A tyrosine on one strand of the target, a lipocalin-like domain-containing protein from Parabacteroides, met both CDR1 and CDR3 of the starting nanobody. It shared the site with a methionine, a leucine, a histidine and several charged side chains.

Target sequence: MFGKWQLQKVEASGNVQNVDTVYFNFEHSLFMYQVYVTEIDSFRHQYGYNTLEGEKTLLLELENDPRPISKFLPYTDWNSSKQTYTIDKLESKQLILSREGKTYTFRKF

Starting nanobody: QVQLQESGGGLVQPGGSLRLSCAASGTIFDDSELGWYRQAPGKERELVASIYGDTEIDYAESVEGRFTISRDNVKNTLYLQMNSLKPEDTAMYYCRDGWTKSWGQGTQVTVSS

Co-folded model of the target and the binder:
């Protein structure tokens, strides 16, 4: 799953929301959540780690580095520093994650 | 792995200036936020200034208006221009690549009369 992945859509309860401002980055155990904030024409990001448990469970954890996580969470749909996803699909150009009844479709960027 | 080496620290009087340099060897990824941190005796290490890309810059409130972070992507070097130095700025200063979690060994800045 190495590299940069751009969110394309989020699906829940038959609804589809197109999104192209969110990026997940992976390098070994490293993770970065990145968001393009259109109102200020700038990126916001937070570093952290990824852990793969078994073949399907992806644990993502943000850290207070360089800034407190609390300043970043409002740009996300996370409510804490940790989030667990199920990997529904991982191919060379597509990553599909799910959690709590939502499906997140990413393309390789 | 990136290796980071700080230089430019020293002893300076209050109101003086110093310019710190951080030379990087190895790969700096495009998504790296580079930063200066400091640690005074008995205190935790704190962020002083960071730069993401060429224009996304943050400063600690205590140094804003006095310190300037910059980078030279050709030389792979990060700078911290420190003006109007105060005794409270006395600390070991560290360079960091936030993406790879790499630290330099530090350079001492001492501000005293």
């Amino acid at each position: 799953m190495f590299g940069k992945w751009q969110l394309q859509k989020v699906e829940a309860s038959g609804n589809v929301q197109n999104v192209d401002t969110v990026y997940f980055n992976f390098e070994h155990s490293l993770f970065m959540y990145q968001v393009y904030v259109t109102e200020i024409d700038s990126f916001r990001h937070q570093y952290g780690y990824n852990t793969l448990e078994g073949e399907k469970t992806l644990l993502l954890e943000l850290e207070n580095d360089p800034r407190p996580i609390s300043k970043f969470l409002p740009y996300t749909d996370w409510n804490s520093s940790k989030q667990t996803y199920t990997i529904d699909k991982l191919e060379s150009k597509q990553l599909i994650l799910s959690r709590e009844g939502k499906t997140y479709t990413f393309r390789k960027f | 792995q990136v290796q980071l080496q700080e230089s430019g620290g020293g002893l300076v009087q209050p109101g003086g200036s110093l310019r710190l340099s951080c030379a990087a060897s190895g790969t700096i990824f495009d998504d790296s936020e580079l930063g200066w941190y400091r640690q005074a005796p008995g205190k935790e290490r704190e962020l002083v200034a960071s730069i993401y890309g060429d224009t996304e810059i943050d400063y600690a409130e205590s140094v804003e208006g006095r310190f300037t972070i910059s980078r030279d992507n050709v030389k792979n070097t990060l700078y911290l221009q420190m003006n109007s130095l105060k005794p409270e700025d006395t600390a070991m200063y560290y360079c960091r690549d936030g993406w790879t979690k790499s630290w330099g060994q530090g350079t001492q800045v001492t501000v005293s009369s």

All structures and effects on binding here are computed, presumably reasonable guesses rather than measurements. Numbering is sequential along each chain and follows no antibody scheme.

Carrying F29M and E33Q in CDR1, the binder of the first trial was predicted to be weaker than the parent sequence, meaning the best design so far. M29 only grazed target E27, against which F29 had rested. Q33 kept the hydrogen bonds to target H45 and Y47 but, being neutral, lost the salt bridge to R67. Either loss could have been responsible.

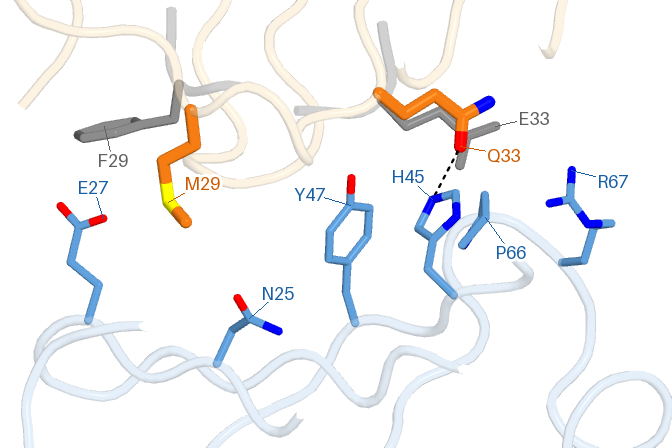
E33Q and F29M, with old side chains in gray, new ones in orange, and target residues including E27, H45, Y47 and R67 in blue. These views use one predicted model apiece and draw its polar contacts as dashes; the text follows the consensus of the predictions, so the two can differ.

Owing to W99M and K101F in CDR3, the modelled complex weakened greatly in trial 2. Binder W99 had spread across target N25, E27, L30, F31, M32 and Y47, while K101 had paired with target E63 and D65. The variant, lacking both the broad ring and the charge, could not be placed reliably.

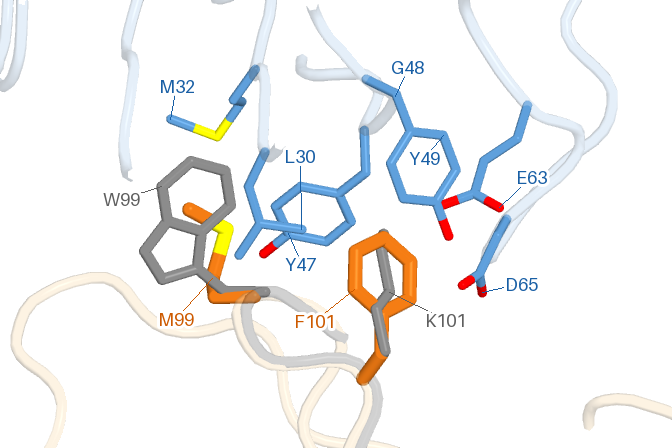
W99M and K101F laid onto the parent's pose, near target L30, M32, Y47, E63 and D65.

When trial 3 made D31E in CDR1 and W99F in CDR3, predicted binding stayed about level. E31 lost the salt bridge to target K4 but kept the backbone hydrogen bond to Y47. F99 still covered target E27, L30, M32 and Y47, suggesting that a smaller aromatic ring could do much of tryptophan's work. Neither mutation was kept.

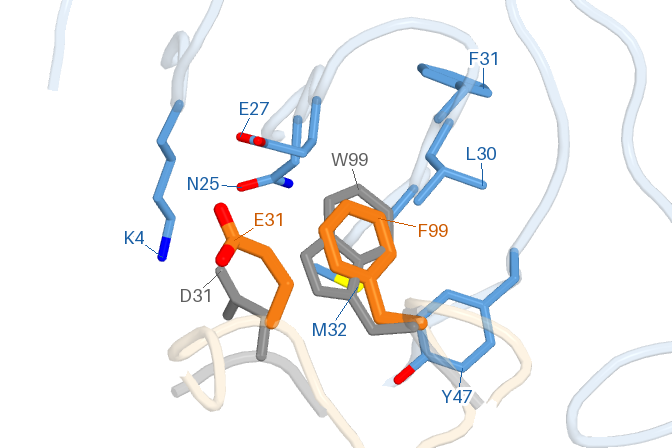
W99F and D31E beside target K4, E27, L30, M32 and Y47.

Computed binding after D31F alone, in trial 4, was about the same. The ring exchanged the salt bridge for packing against target G3, K4 and N25, while a few contacts elsewhere lapsed, including binder D58's salt bridge to target R67. Gains and losses may have cancelled, and the parent sequence stayed.

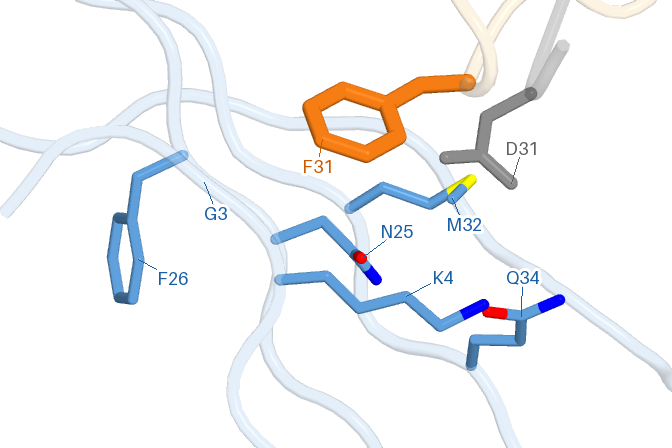
D31F among target G3, K4, N25 and M32.

Applied to the parent sequence in trial 5, Y52D in CDR2 strongly disfavored predicted binding. The tyrosine had hydrogen-bonded to target Q34 and leaned on H45. A short, charged aspartate probably could not cover that surface, and no dependable pose emerged.

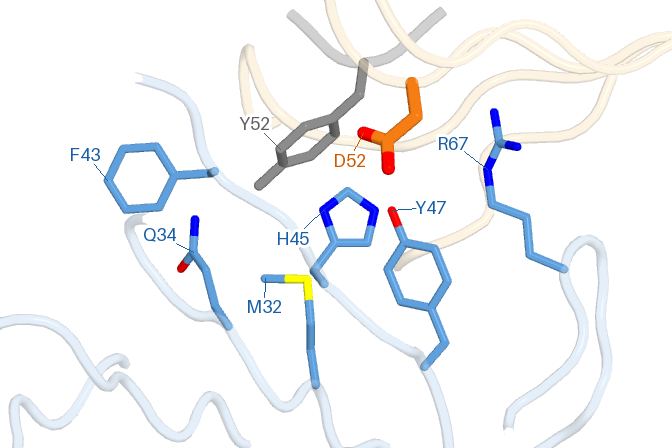
Y52D with target M32, Q34, F43 and H45.

Trial 6 paired S32T in CDR1 with Y52H, and predicted binding went down. Binder S32 had only brushed target Y47, whereas histidine shortened the side chain that had reached target Q34 and H45. That made position 52 the likelier cause, though the pose was uncertain and neither mutation was tested alone.

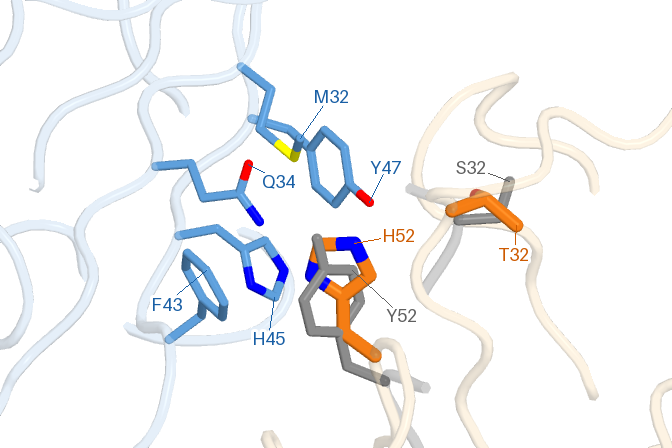
Y52H and S32T near target Q34, H45 and Y47.

Carrying E56Y in CDR2 and W99R, the binder of trial 7 was expected to be far weaker. E56 had hydrogen-bonded to target S42 and the backbone of F43, where tyrosine may have been too bulky. Arginine brought a charge to the position facing the nonpolar target L30 and M32. The binding geometry was left unresolved.

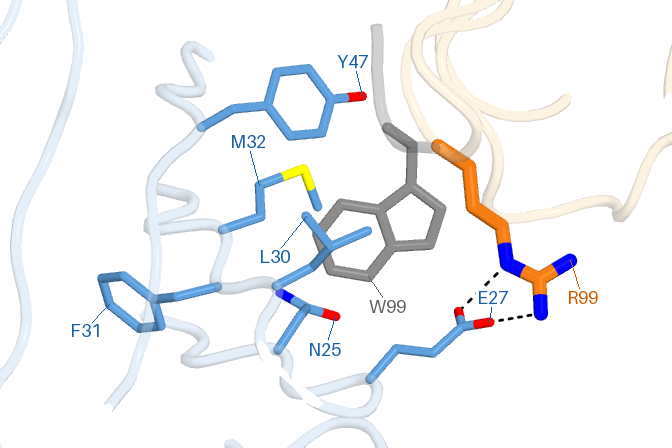
W99R with target E27, L30, M32 and Y47.

Owing to K101N alone, the modelled complex weakened sharply in trial 8, with no trustworthy pose. Lysine had laid its long chain against target L30 and offered its charge to E63 and D65. Asparagine has neither the reach nor the charge, which suggested that this acidic patch needed a positive partner.

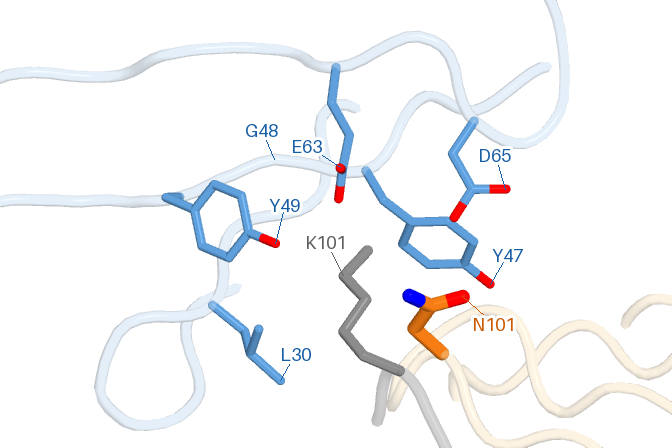
K101N near target L30, E63 and D65.

When trial 9 made D31F together with G98F in CDR3, predicted binding went up. Glycine had scarcely met target Y47 and D65, but F98 lay against both and against P66. Binder F31 kept contact with target M32 and Y47, while K101 lost its bridge to target D65. Since D31F alone had been neutral, the gain probably came from filling position 98, possibly with help from F31. Both mutations entered the parent sequence.

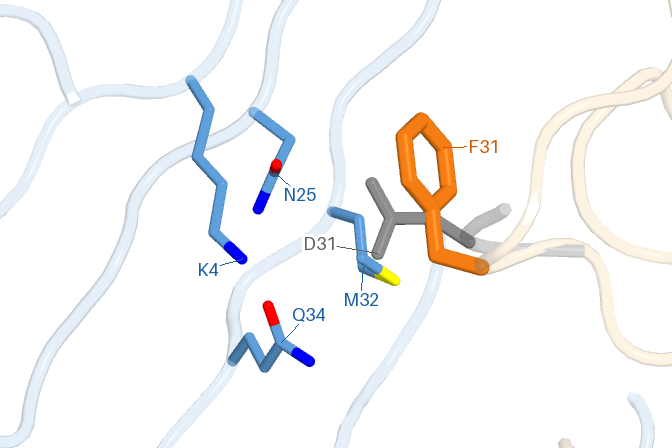
D31F beside target K4, N25, M32 and Q34.

Computed binding after F98A, in trial 10, was stronger again, and the alanine was kept. Its methyl group still reached target Y47 and P66 but no longer D65. A small side chain may have supplied the useful packing without crowding that acidic loop residue. The contacts alone did not explain the gain, since several were lost and none added.

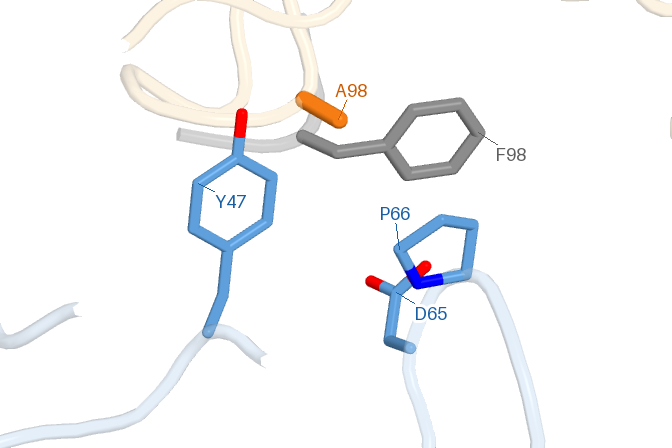
F98A with target Y47, D65 and P66.

Applied to this parent sequence in trial 11, E33L and the CDR3 mutation T100A heavily disfavored predicted binding. Binder T100 had hardly touched target L30, whereas E33 had hydrogen-bonded to target H45 and paired with R67. Leucine's side chain can do neither, making it the more plausible cause, although there was no reliable pose to check.

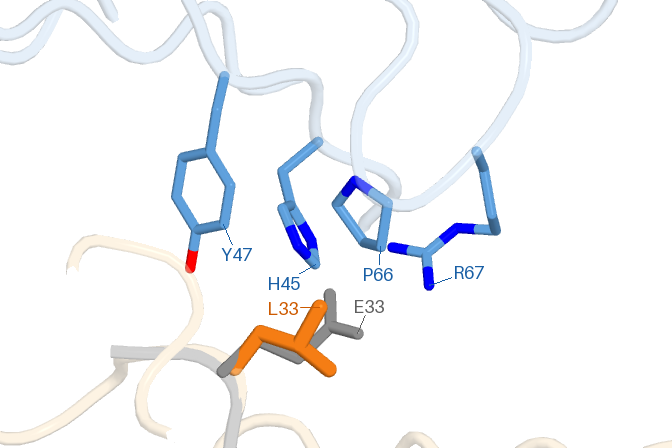
E33L laid onto the parent's pose, beside target H45, Y47, P66 and R67.

Trial 12 combined Y52W and D54G in CDR2, and predicted binding rose. Tryptophan gave up the hydrogen bond to target Q34 but packed against Q34 and F43 as well as M32 and H45. Binder position 54 made no lasting contact before or after. The broader ring was the natural explanation, though glycine might have helped the loop adjust. Both were carried forward.

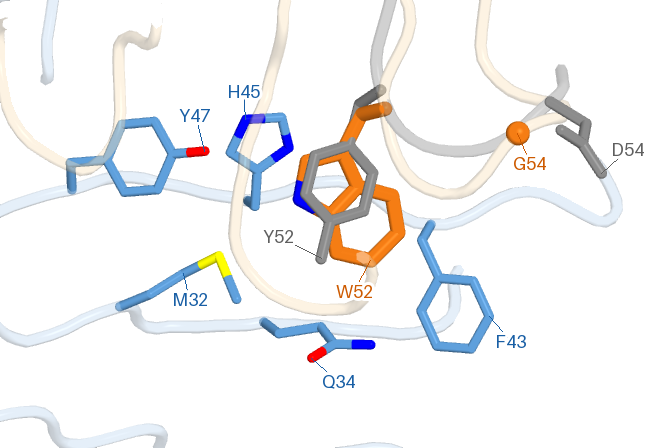
Y52W and D54G with target M32, Q34, F43 and H45.

Carrying E33G and K101L, the binder of trial 13 was predicted to be far weaker and found no convincing placement. The mutations removed the partners of target R67 and E63 respectively, along with the side chain that had bonded to H45. Their shares of the loss could not be separated.

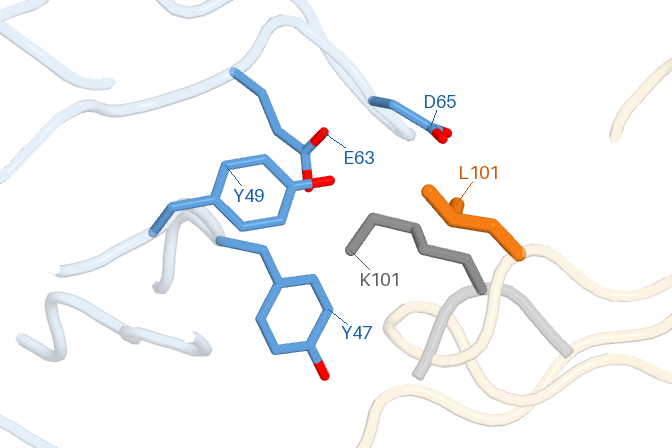
K101L laid onto the parent's pose, near target Y47, Y49, E63 and D65.

Owing to R96E in CDR3, the modelled complex weakened greatly in trial 14. Arginine had formed a salt bridge with target D65, while glutamate held no steady contact, presumably because like charges repelled. Nearby, binder A98 lost its packing on target P66, and W99 its hydrogen bond to target E27.

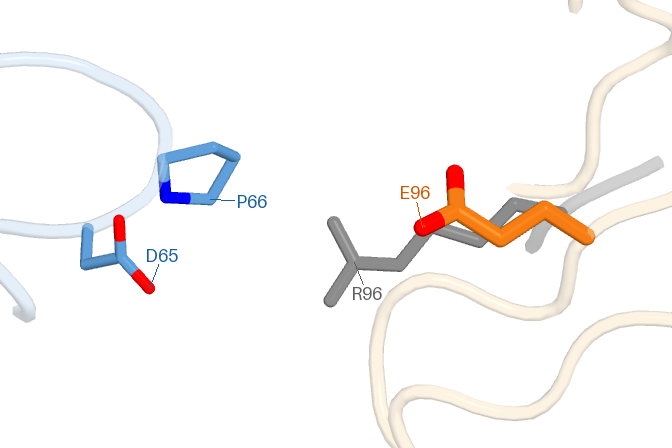
R96E beside target D65 and P66.

When trial 15 made E56H, predicted binding fell steeply. The hydrogen bond to target S42 disappeared, histidine only skimmed S42 and R44, and binder A98 parted from target P66. A flexible carboxylate seemed to suit this strand better than a ring, though the drop was large for so few changed contacts.

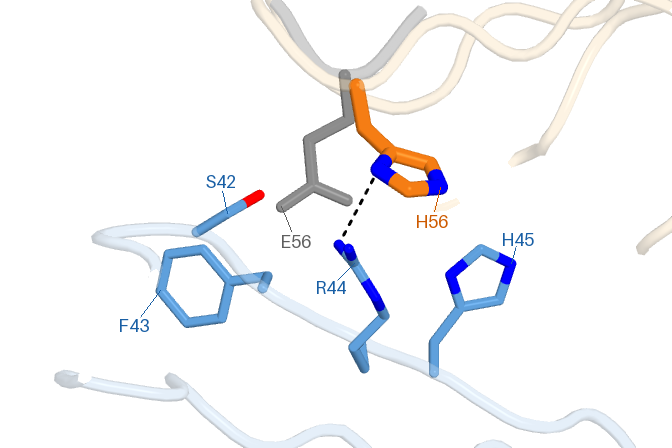
E56H along target S42, F43, R44 and H45.

Computed binding after W52H and R96P, in trial 16, was far weaker, and the pose was in doubt. Histidine offered less surface to target M32, Q34, F43 and H45. Proline removed the charge that had paired with target D65 and may also have distorted the base of CDR3.

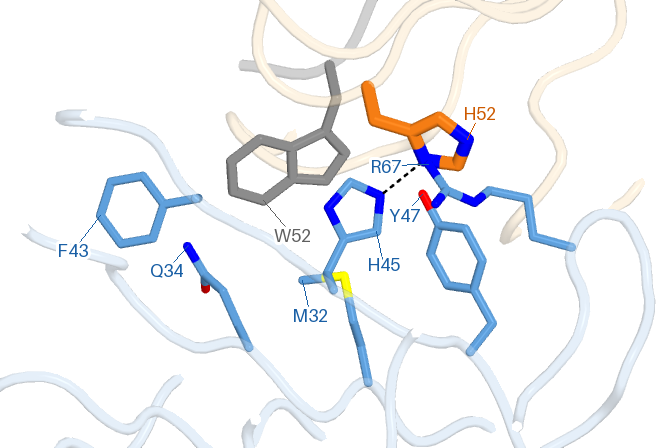
W52H with target M32, Q34, F43 and H45.

Applied to the parent sequence in trial 17, F31L and the CDR2 mutation S50T disfavored predicted binding. Leucine retained target N25 and the backbone bond to Y47 but lost G3, K4 and M32. Binder position 50 stayed at the fringe of target R67, so the reduced packing at 31 was the likelier cause.

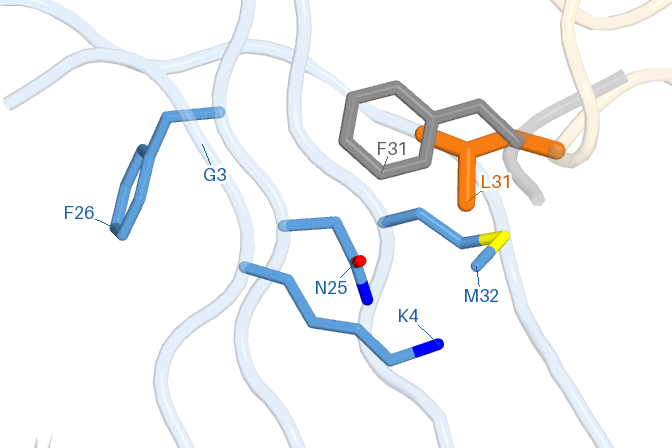
F31L among target G3, K4, N25 and M32.

The best design was that of trial 12, carrying D31F, Y52W, D54G and G98A relative to the start. It was predicted to bind far better than the starting nanobody, through a confidently modelled interface.

Final sequence: QVQLQESGGGLVQPGGSLRLSCAASGTIFDFSELGWYRQAPGKERELVASIWGGTEIDYAESVEGRFTISRDNVKNTLYLQMNSLKPEDTAMYYCRDAWTKSWGQGTQVTVSS

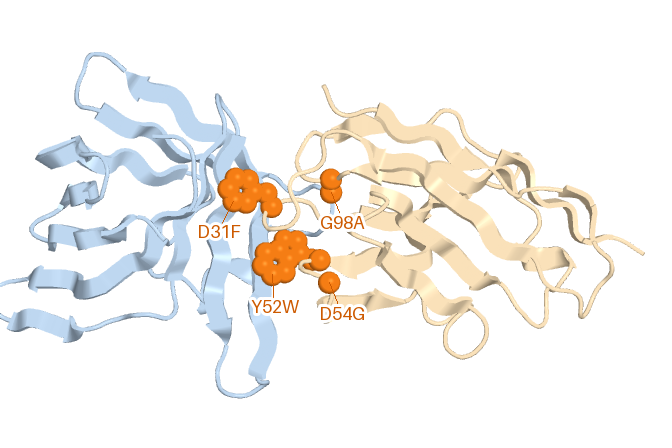
The whole final complex, with the target pale blue, the binder pale orange and side chains that differ from the start as orange spheres.

The predictions favored a binder that surrounded target Y47 and M32 with nonpolar packing. That meant tryptophan at binder position 52, tested only alongside G54, and an aromatic ring at 99. At 98, alanine did better than phenylalanine, and both appeared preferable to glycine. Position 31 was more tolerant, with phenylalanine a workable choice.

They also favored matched polar partners around that packing: binder E33 for target H45 and R67, E56 for target S42, R96 for target D65, and K101 for target E63. Every variant that replaced one of these four was predicted to bind worse, although E33 was never changed alone. The changes to avoid were removing or reversing those charges, shrinking the side chain at 52 and, on the evidence of paired mutations only, giving up the aromatic ring at 99.